The target is Cas2, a CRISPR-associated endoribonuclease from Thermovirga.

Target sequence: MRNKKEINTFIIYDVGQKRVPKVHKVLCSYMFWEQNSVFSGNISKGMLKKILYKLDVIIDTKCDCVYCYSLRYPYTLQVERWGKYSTRYSEIVRL

Starting design, a minibinder of 86 residues: DKNSISVSLVKTKGGFRAKATVRSNGYVFIIEAELKGGNVYMEVYYKGRFIKPVVVEDVLEVSERELRAHLRVAAIIARRELKKRQ

Modelled complex:
């Protein structure tokens, strides 16, 4: 029953070098390390909230970002960004 | 680098189109991405063959940093698909 509410989740962090070891350690406690700053796992929303609370203590919201992806069948991702707010269109696309 | 991303991006009226070379743990993918209607649509190719689409929903705009994150997740999903087929 709880397993049916688990969600195929990816977390990617983009954090300052000083904070990487602590972020990596938190994520390793709950998720599989895929590569570099990317972790994956089938986790519940409750567990995801717990992870994000722990990361919130560590990250610097002025310059750090954490992307949380939820994969829905068959290929659709919903993404949430935590941390730094940016003006998205001003940073997008120049030839 | 084993896990590098090289992206070429062109702005469109409603968003962008991009073509990326994404290296992921020994695999090299070509991913064609388009921001359209608030979604990022990605088509992942391996050795010239289409492997799998990946869509990121409800993103009205995407910075290059965010696009690189999306591309990385798409490559991992495709890598898993290729391993499953072996």
């Amino acid at each position: 029953m709880r397993n049916k509410k688990e969600i195929n989740t990816f977390i990617i962090y983009d954090v300052g070098q000083k904070r990487v070891p602590k972020v990596h350690k938190v994520l390793c406690s709950y998720m599989f390390w895929e590569q570099n700053s990317v972790f994956s796992g089938n986790i519940s929303k409750g567990m995801l909230k717990k992870i994000l609370y722990k990361l919130d203590v560590i990250i610097d919201t002025k310059c750090d970002c954490v992307y949380c992806y939820s994969l829905r069948y068959p290929y659709t991702l919903q993404v949430e960004r935590w941390g730094k707010y940016s003006t998205r269109y001003s940073e997008i696309v120049r030839l | 680098d084993k896990n590098s991303i090289s992206v070429s991006l062109v702005k469109t009226k409603g968003g962008f189109r991009a073509k990326a070379t994404v290296r992921s743990n020994g695999y090299v993918f070509i991913i064609e991405a388009e921001l359209k209607g608030g979604n990022v649509y990605m088509e992942v190719y391996y050795k010239g063959r289409f492997i799998k689409p990946v869509v990121v929903e409800d993103v009205l705009e995407v910075s290059e940093r965010e696009l690189r994150a999306h591309l990385r997740v798409a490559a991992i999903i495709a890598r898993r698909e290729l391993k499953k087929r072996q």

All that follows, structures and binding outcomes alike, is computed; none of it has been measured in an assay.

## Step 1: leucine 9 to glutamine

The starting design serves as the first baseline. Leucine 9 lies in the binder's first strand, where it makes no steady contact with the target. The substitution exchanges a nonpolar side chain for a polar, uncharged one.

Once leucine 9 becomes glutamine, the binder is predicted to grip the target about as tightly as the baseline does, and the baseline stays as it is. Gln9 makes no steady contact either, which probably explains why the change matters so little.

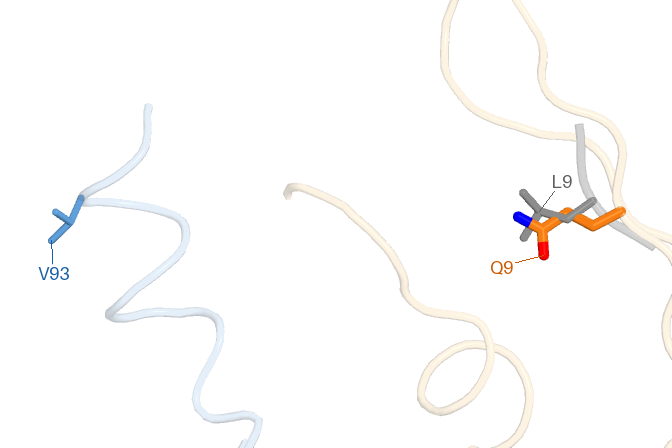
Close-up of the leucine 9 to glutamine substitution near the target's Val93, with the old side chain in gray, the new one in orange and the target residue in blue. The close-ups each come from a single predicted structure, whose polar contacts are dashed; the discussion ignores those that don't recur across predictions.

## Step 2: glutamic acid 64 to lysine

Glutamic acid 64 sits in the binder's helix and has no steady contact with the target. Lysine reverses its charge.

Carrying lysine 64, the binder is expected to attach to the target with equal firmness, so the baseline is again retained. The new side chain only grazes the target's Val93 and Leu95, while the binder's Glu61 now packs against the target's Ile92. These contacts are probably too slight to shift the balance.

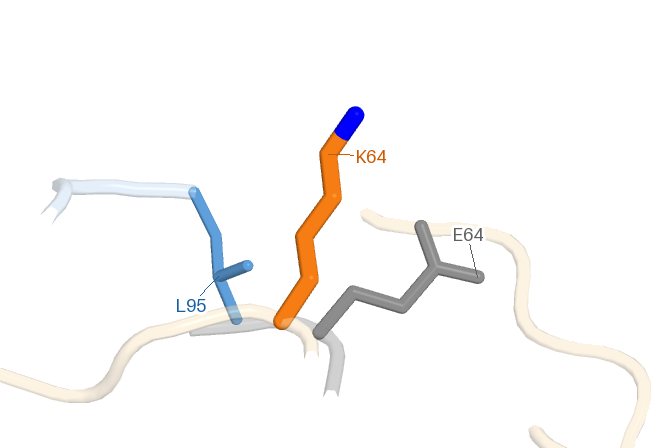
Close-up of the glutamic acid 64 to lysine substitution, with the target's Leu95.

## Step 3: lysine 11 to valine and arginine 65 to lysine

Two substitutions are made together. Lysine 11, in the first strand, has no steady contact with the target. Arginine 65, in the helix, packs against the target's Asp14 and forms a salt bridge with it, though it also lies close to the target's Lys84, which carries the same charge.

The double variant is predicted to associate with the target as readily as the baseline, which remains in place. Val11 still makes no steady contact. Lys65 keeps both the packing and the salt bridge with Asp14, and it is no longer listed near Lys84. Retention of the positive charge at position 65 is a plausible reason for the unchanged result.

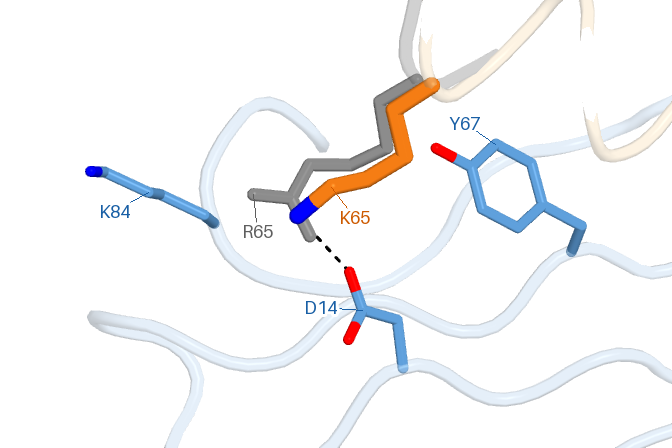
Close-up of the arginine 65 to lysine substitution, with the target's Asp14, Tyr67 and Lys84.

## Step 4: leucine 9 to lysine

Position 9 is revisited in the unchanged baseline, where leucine has no steady contact with the target. This time the replacement is long and positively charged.

Once leucine 9 becomes lysine, the modelled binder grips the target about as tightly as the baseline does, and the substitution is not carried forward. Lys9 finds no steady contact. As with glutamine, the likely reason is that this side chain lies outside the working interface.

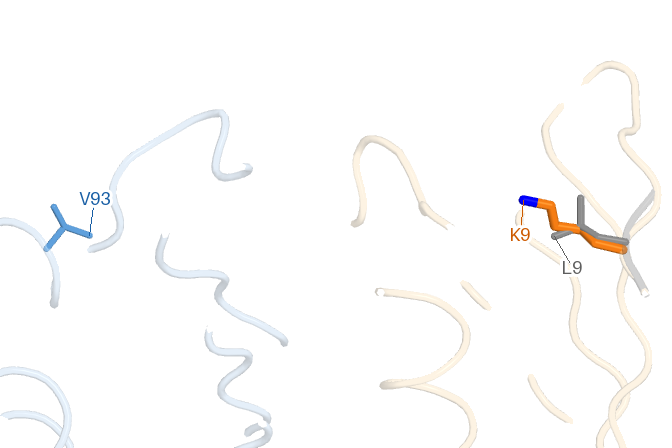
Close-up of the leucine 9 to lysine substitution, with the target's Val93.

## Step 5: valine 73 to tryptophan

Valine 73 lies on the helix face that meets the target, packing against the target's Phe10, Ile12, Tyr69 and Leu77. Tryptophan is also largely nonpolar, but far bulkier and aromatic.

Carrying tryptophan 73, the binder is predicted to attach to the target much less firmly, and the baseline stands. The complex is not modelled with enough confidence for the new contacts to be read. A side chain this large may simply not fit in the space that valine fills.

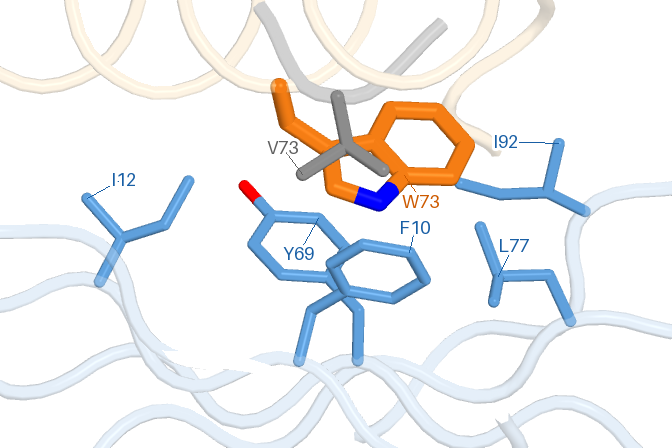
Close-up of the valine 73 to tryptophan substitution, with the target's Phe10, Ile12, Tyr69, Leu77 and Ile92.

## Step 6: proline 53 to lysine and arginine 65 to leucine

Proline 53, in the binder's fifth strand, packs against the target's Tyr75. Arginine 65 again starts with its packing and salt bridge to the target's Asp14. One substitution introduces a charge, and the other removes one.

The double variant is predicted to associate with the target less readily than the baseline, which is kept. Lys53 has only a light contact with Tyr75, and Leu65 only light ones with the target's Asp14 and Tyr67. The binder's Ala69 also loses its packing on Tyr67. Loss of the charge pairing with Asp14 may contribute, but the two substitutions cannot be separated here.

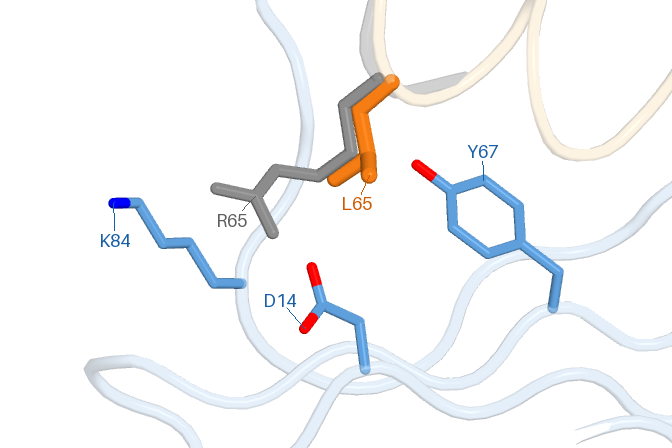
Close-up of the arginine 65 to leucine substitution, with the target's Asp14, Tyr67 and Lys84.

## Step 7: proline 53 to alanine

Here position 53 changes alone. The baseline's proline packs against the target's Tyr75, and alanine offers a smaller nonpolar side chain.

Once proline 53 becomes alanine, the binder is expected to grip the target far more loosely than the baseline does, so proline is retained. Ala53 makes only a slight contact with Tyr75, and the binder's Ile77 no longer packs against the target's Leu71. The smaller surface offered to Tyr75 is a likely part of the reason, though it hardly seems enough to account for so large a drop.

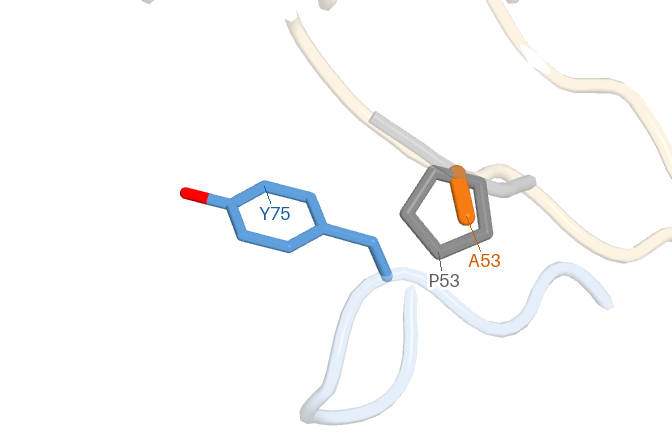
Close-up of the proline 53 to alanine substitution, with the target's Tyr75.

## Step 8: valine 55 to threonine

Valine 55, in the fifth strand, is joined to the target's Tyr75 and Leu77 by hydrogen bonds between the two backbones. Threonine is close to valine in size but carries a hydroxyl group.

Carrying threonine 55, the binder is predicted to attach to the target much less firmly, and the baseline is unchanged. No reliable arrangement of the complex emerges, so the fate of the backbone hydrogen bonds is unknown. The listed contacts do not explain the result, since they belong to the backbone and not to the side chain that changes.

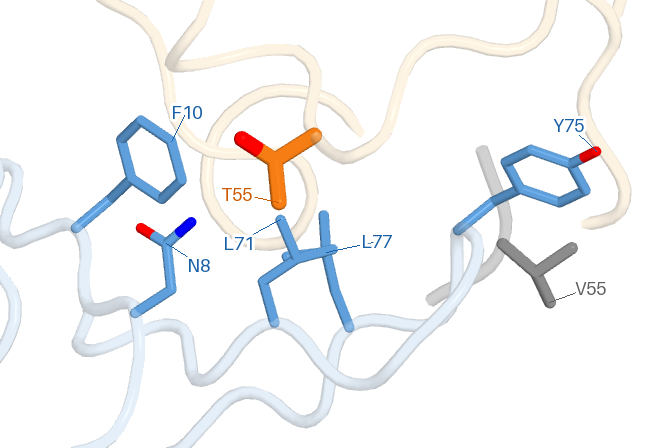
Close-up of the valine 55 to threonine substitution, laid onto the earlier design's pose, with the target's Asn8, Phe10, Leu71, Tyr75 and Leu77.

## Step 9: valine 73 to tryptophan and isoleucine 76 to asparagine

Tryptophan 73 returns with a second helix substitution. Valine 73 packs against the target's Phe10, Ile12, Tyr69 and Leu77; isoleucine 76 packs against its Phe10, Glu34, Gln35 and Val38. Asparagine is smaller than isoleucine, and polar.

The double variant is predicted to associate with the target far less readily than the baseline, which stays in place. The model is again too uncertain to show new contacts. Tryptophan 73 alone already gives a large loss, so its bulk is a sufficient explanation, and the effect of asparagine 76 remains unresolved.

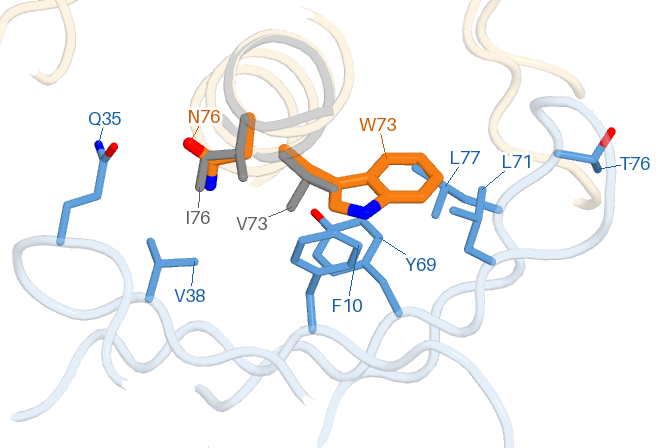
Close-up of the valine 73 to tryptophan and isoleucine 76 to asparagine substitutions, laid onto the earlier design's pose, with the target's Phe10, Gln35, Val38, Tyr69, Leu71, Thr76 and Leu77.

## Step 10: valine 56 to isoleucine and serine 63 to leucine

Valine 56, in the fifth strand, packs against the target's Leu77 and Val79. Serine 63, in a loop, has no steady contact with the target. Both substitutions enlarge a side chain, and the second also replaces a polar one with a nonpolar one.

Once both are made, the binder is predicted to grip the target far more loosely than the baseline does, and neither is kept. The pose is not trustworthy enough to reveal which contacts change. The cause stays open, as nothing separates the two substitutions.

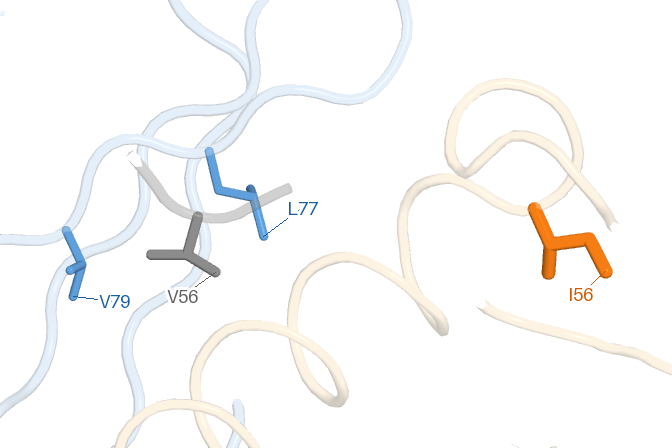
Close-up of the valine 56 to isoleucine substitution, laid onto the earlier design's pose, with the target's Leu77 and Val79.

## Step 11: alanine 69 to methionine

Alanine 69, in the helix, packs against the target's Tyr67. Methionine is also nonpolar, but considerably longer.

Carrying methionine 69, the binder is predicted to attach to the target more firmly, and this variant becomes the new baseline. Met69 keeps the contact with Tyr67 and adds packing against the target's Ile12. The binder's Lys11 now packs against the target's Leu95, while Arg65 loses its packing on Asp14 and its closeness to Lys84. The likely reason for the gain is the greater nonpolar surface that methionine buries.

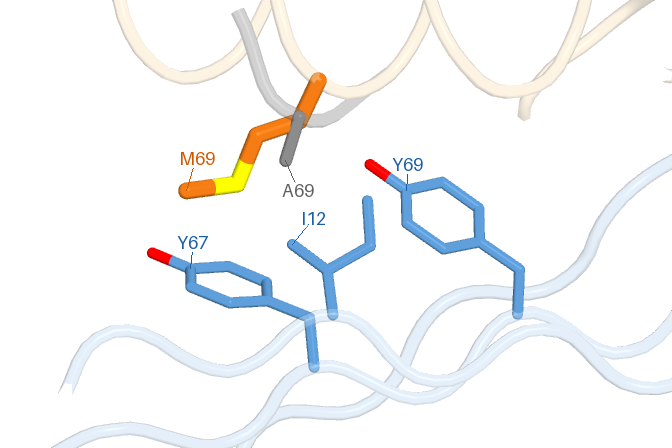
Close-up of the alanine 69 to methionine substitution, with the target's Ile12, Tyr67 and Tyr69.

## Step 12: histidine 70 to valine

Starting from the baseline with Met69, this step alters the neighbouring helix residue. Histidine 70 both packs against the target's Tyr69 and forms a hydrogen bond to it. Valine is smaller and wholly nonpolar.

The variant is predicted to associate with the target less readily than the baseline, so histidine stays. Val70 still packs against Tyr69 but loses the hydrogen bond, probably because its side chain has no polar group to offer. Two contacts elsewhere also disappear: Lys11 with the target's Leu95, and Asn25 with the backbone of the target's Glu34.

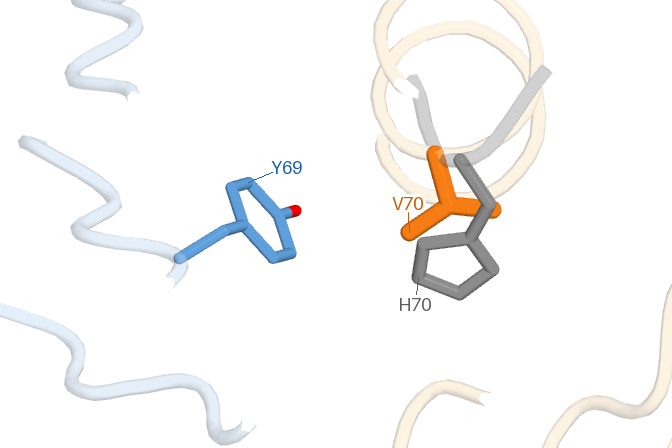
Close-up of the histidine 70 to valine substitution, with the target's Tyr69.

## Step 13: serine 63 to glycine and valine 73 to isoleucine

Serine 63, in its loop, has no steady contact with the target. In the present baseline, valine 73 packs against the target's Phe10, Tyr69 and Leu77. Glycine removes a side chain; isoleucine adds a single carbon.

Once both substitutions are made, the binder is expected to grip the target more tightly than the baseline does, and both are carried forward alongside Met69. Gly63 makes no steady contact, while Ile73 keeps valine's three contacts and also packs against Ile12. The binder's Glu66 loses its packing on Tyr67 and its salt bridge with the target's Arg81. The fuller nonpolar contact of Ile73 may underlie the gain, but a contribution from glycine cannot be excluded.

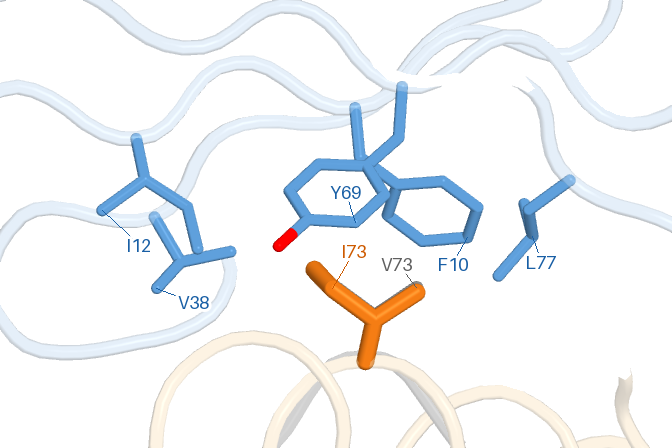
Close-up of the valine 73 to isoleucine substitution, with the target's Phe10, Ile12, Val38, Tyr69 and Leu77.

## Step 14: isoleucine 77 to leucine

Isoleucine 77, further along the helix, packs against the target's Phe10, Leu71 and Leu77. Leucine has the same number of atoms, differently branched.

Carrying leucine 77, the binder is predicted to attach to the target with equal firmness, and the baseline keeps its isoleucine. The new side chain still packs against Phe10 and Leu71 but not against the target's Leu77. The close match in size and polarity probably accounts for the similar result.

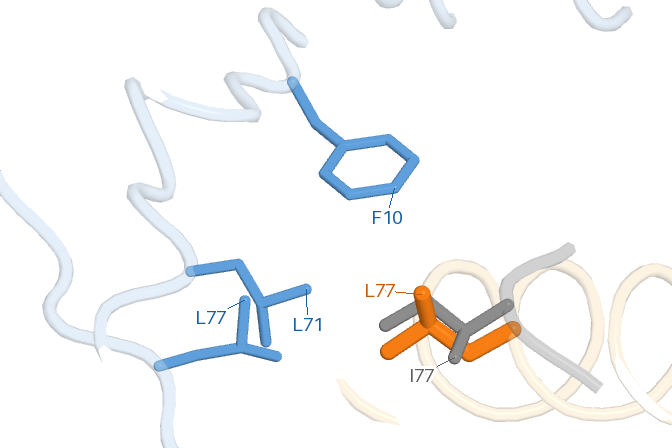
Close-up of the isoleucine 77 to leucine substitution, with the target's Phe10, Leu71 and Leu77.

## Step 15: asparagine 3 to histidine and arginine 65 to phenylalanine

Asparagine 3, in a loop, packs against the target's Gln35 and hydrogen-bonds to it. Arginine 65 now forms a salt bridge with the target's Asp14 and a hydrogen bond to its Tyr67. Phenylalanine replaces that charge with an aromatic ring.

The double variant is predicted to associate with the target less readily than the baseline, which is left unaltered. His3 retains both contacts with Gln35. Phe65 packs against Asp14 and Tyr67 but cannot form the salt bridge, a plausible source of the loss. The whole pose also shifts, however: Glu66 and Arg72 gain contacts, while Val56 and Leu60 lose some, so the cause is not settled.

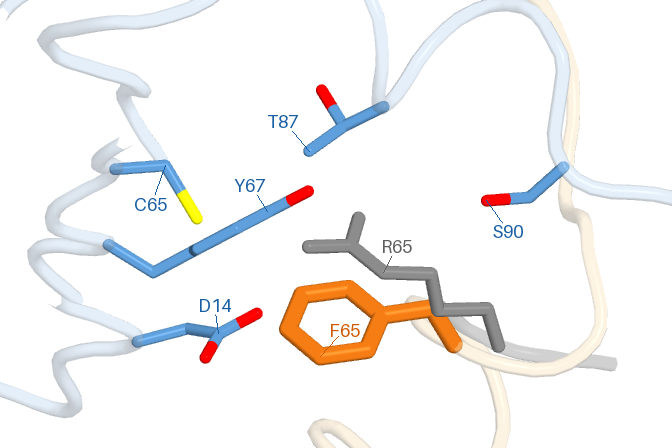
Close-up of the arginine 65 to phenylalanine substitution, the old binder laid onto the new pose, with the target's Asp14, Cys65, Tyr67, Thr87 and Ser90.

## Step 16: glutamic acid 66 to leucine

In the baseline, glutamic acid 66 has only faint contacts with the target's Tyr69 and Val79. Leucine replaces its negative charge with a nonpolar side chain.

Once glutamic acid 66 becomes leucine, the binder is predicted to grip the target far more loosely than the baseline does, and the substitution is dropped. No dependable pose is available, and the faint contacts of Glu66 do not explain so large a loss.

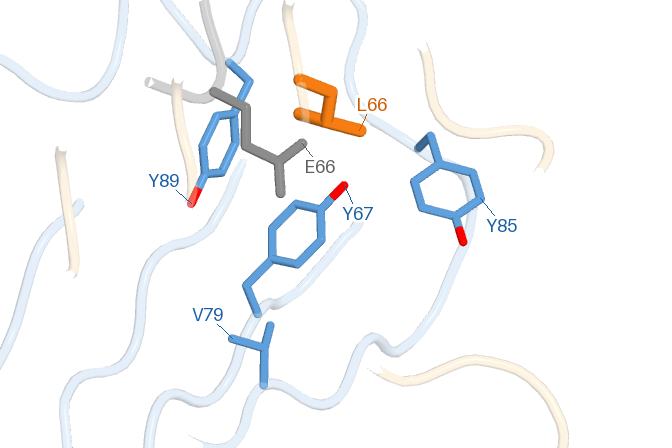
Close-up of the glutamic acid 66 to leucine substitution, with the target's Tyr67, Val79, Tyr85 and Tyr89.

## The resulting design

The best design overall is the baseline set in step 13. It differs from the starting design by Gly63, Met69 and Ile73, and is predicted to bind more tightly.

Final design: DKNSISVSLVKTKGGFRAKATVRSNGYVFIIEAELKGGNVYMEVYYKGRFIKPVVVEDVLEVGERELRMHLRIAAIIARRELKKRQ

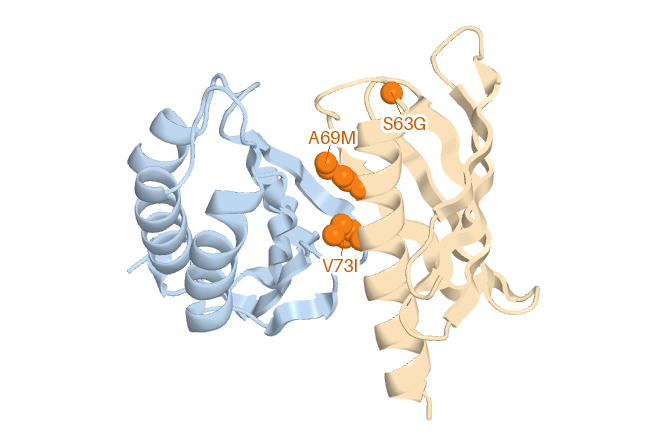
The whole final complex, with the target in pale blue, the binder in pale orange and the side chains that differ from the starting design shown as orange spheres.

## What this target wants from a binder

The predictions favor a helix with a nonpolar face against the target's Phe10, Ile12, Tyr67, Tyr69 and Leu77. Position 69 wants a long, nonpolar side chain, the clearest lesson here because methionine is tested alone. Position 73 wants a medium-sized aliphatic one: tryptophan is to be avoided, while the advantage of isoleucine over valine is confounded with glycine 63. Position 77 accepts isoleucine or leucine.

Around this face, polar groups matter. Histidine is favored over valine at position 70, where it hydrogen-bonds to Tyr69. A positive charge at position 65 suits Asp14; leucine and phenylalanine both accompany losses there, though each is tested with a second substitution. Glutamic acid 66 is best kept, for reasons the contacts leave unclear. Arg79 and Arg80 form salt bridges with the target's Glu34 and are never varied, so their importance is only inferred.

Along the fifth strand, the predictions favor proline at position 53, beside Tyr75, and valine at position 55, whose backbone pairs with the target. Valine 56 is also the safer choice, although isoleucine is tested there only together with leucine 63. Positions 9 and 64, by contrast, tolerate the changes tried and offer little to gain from them.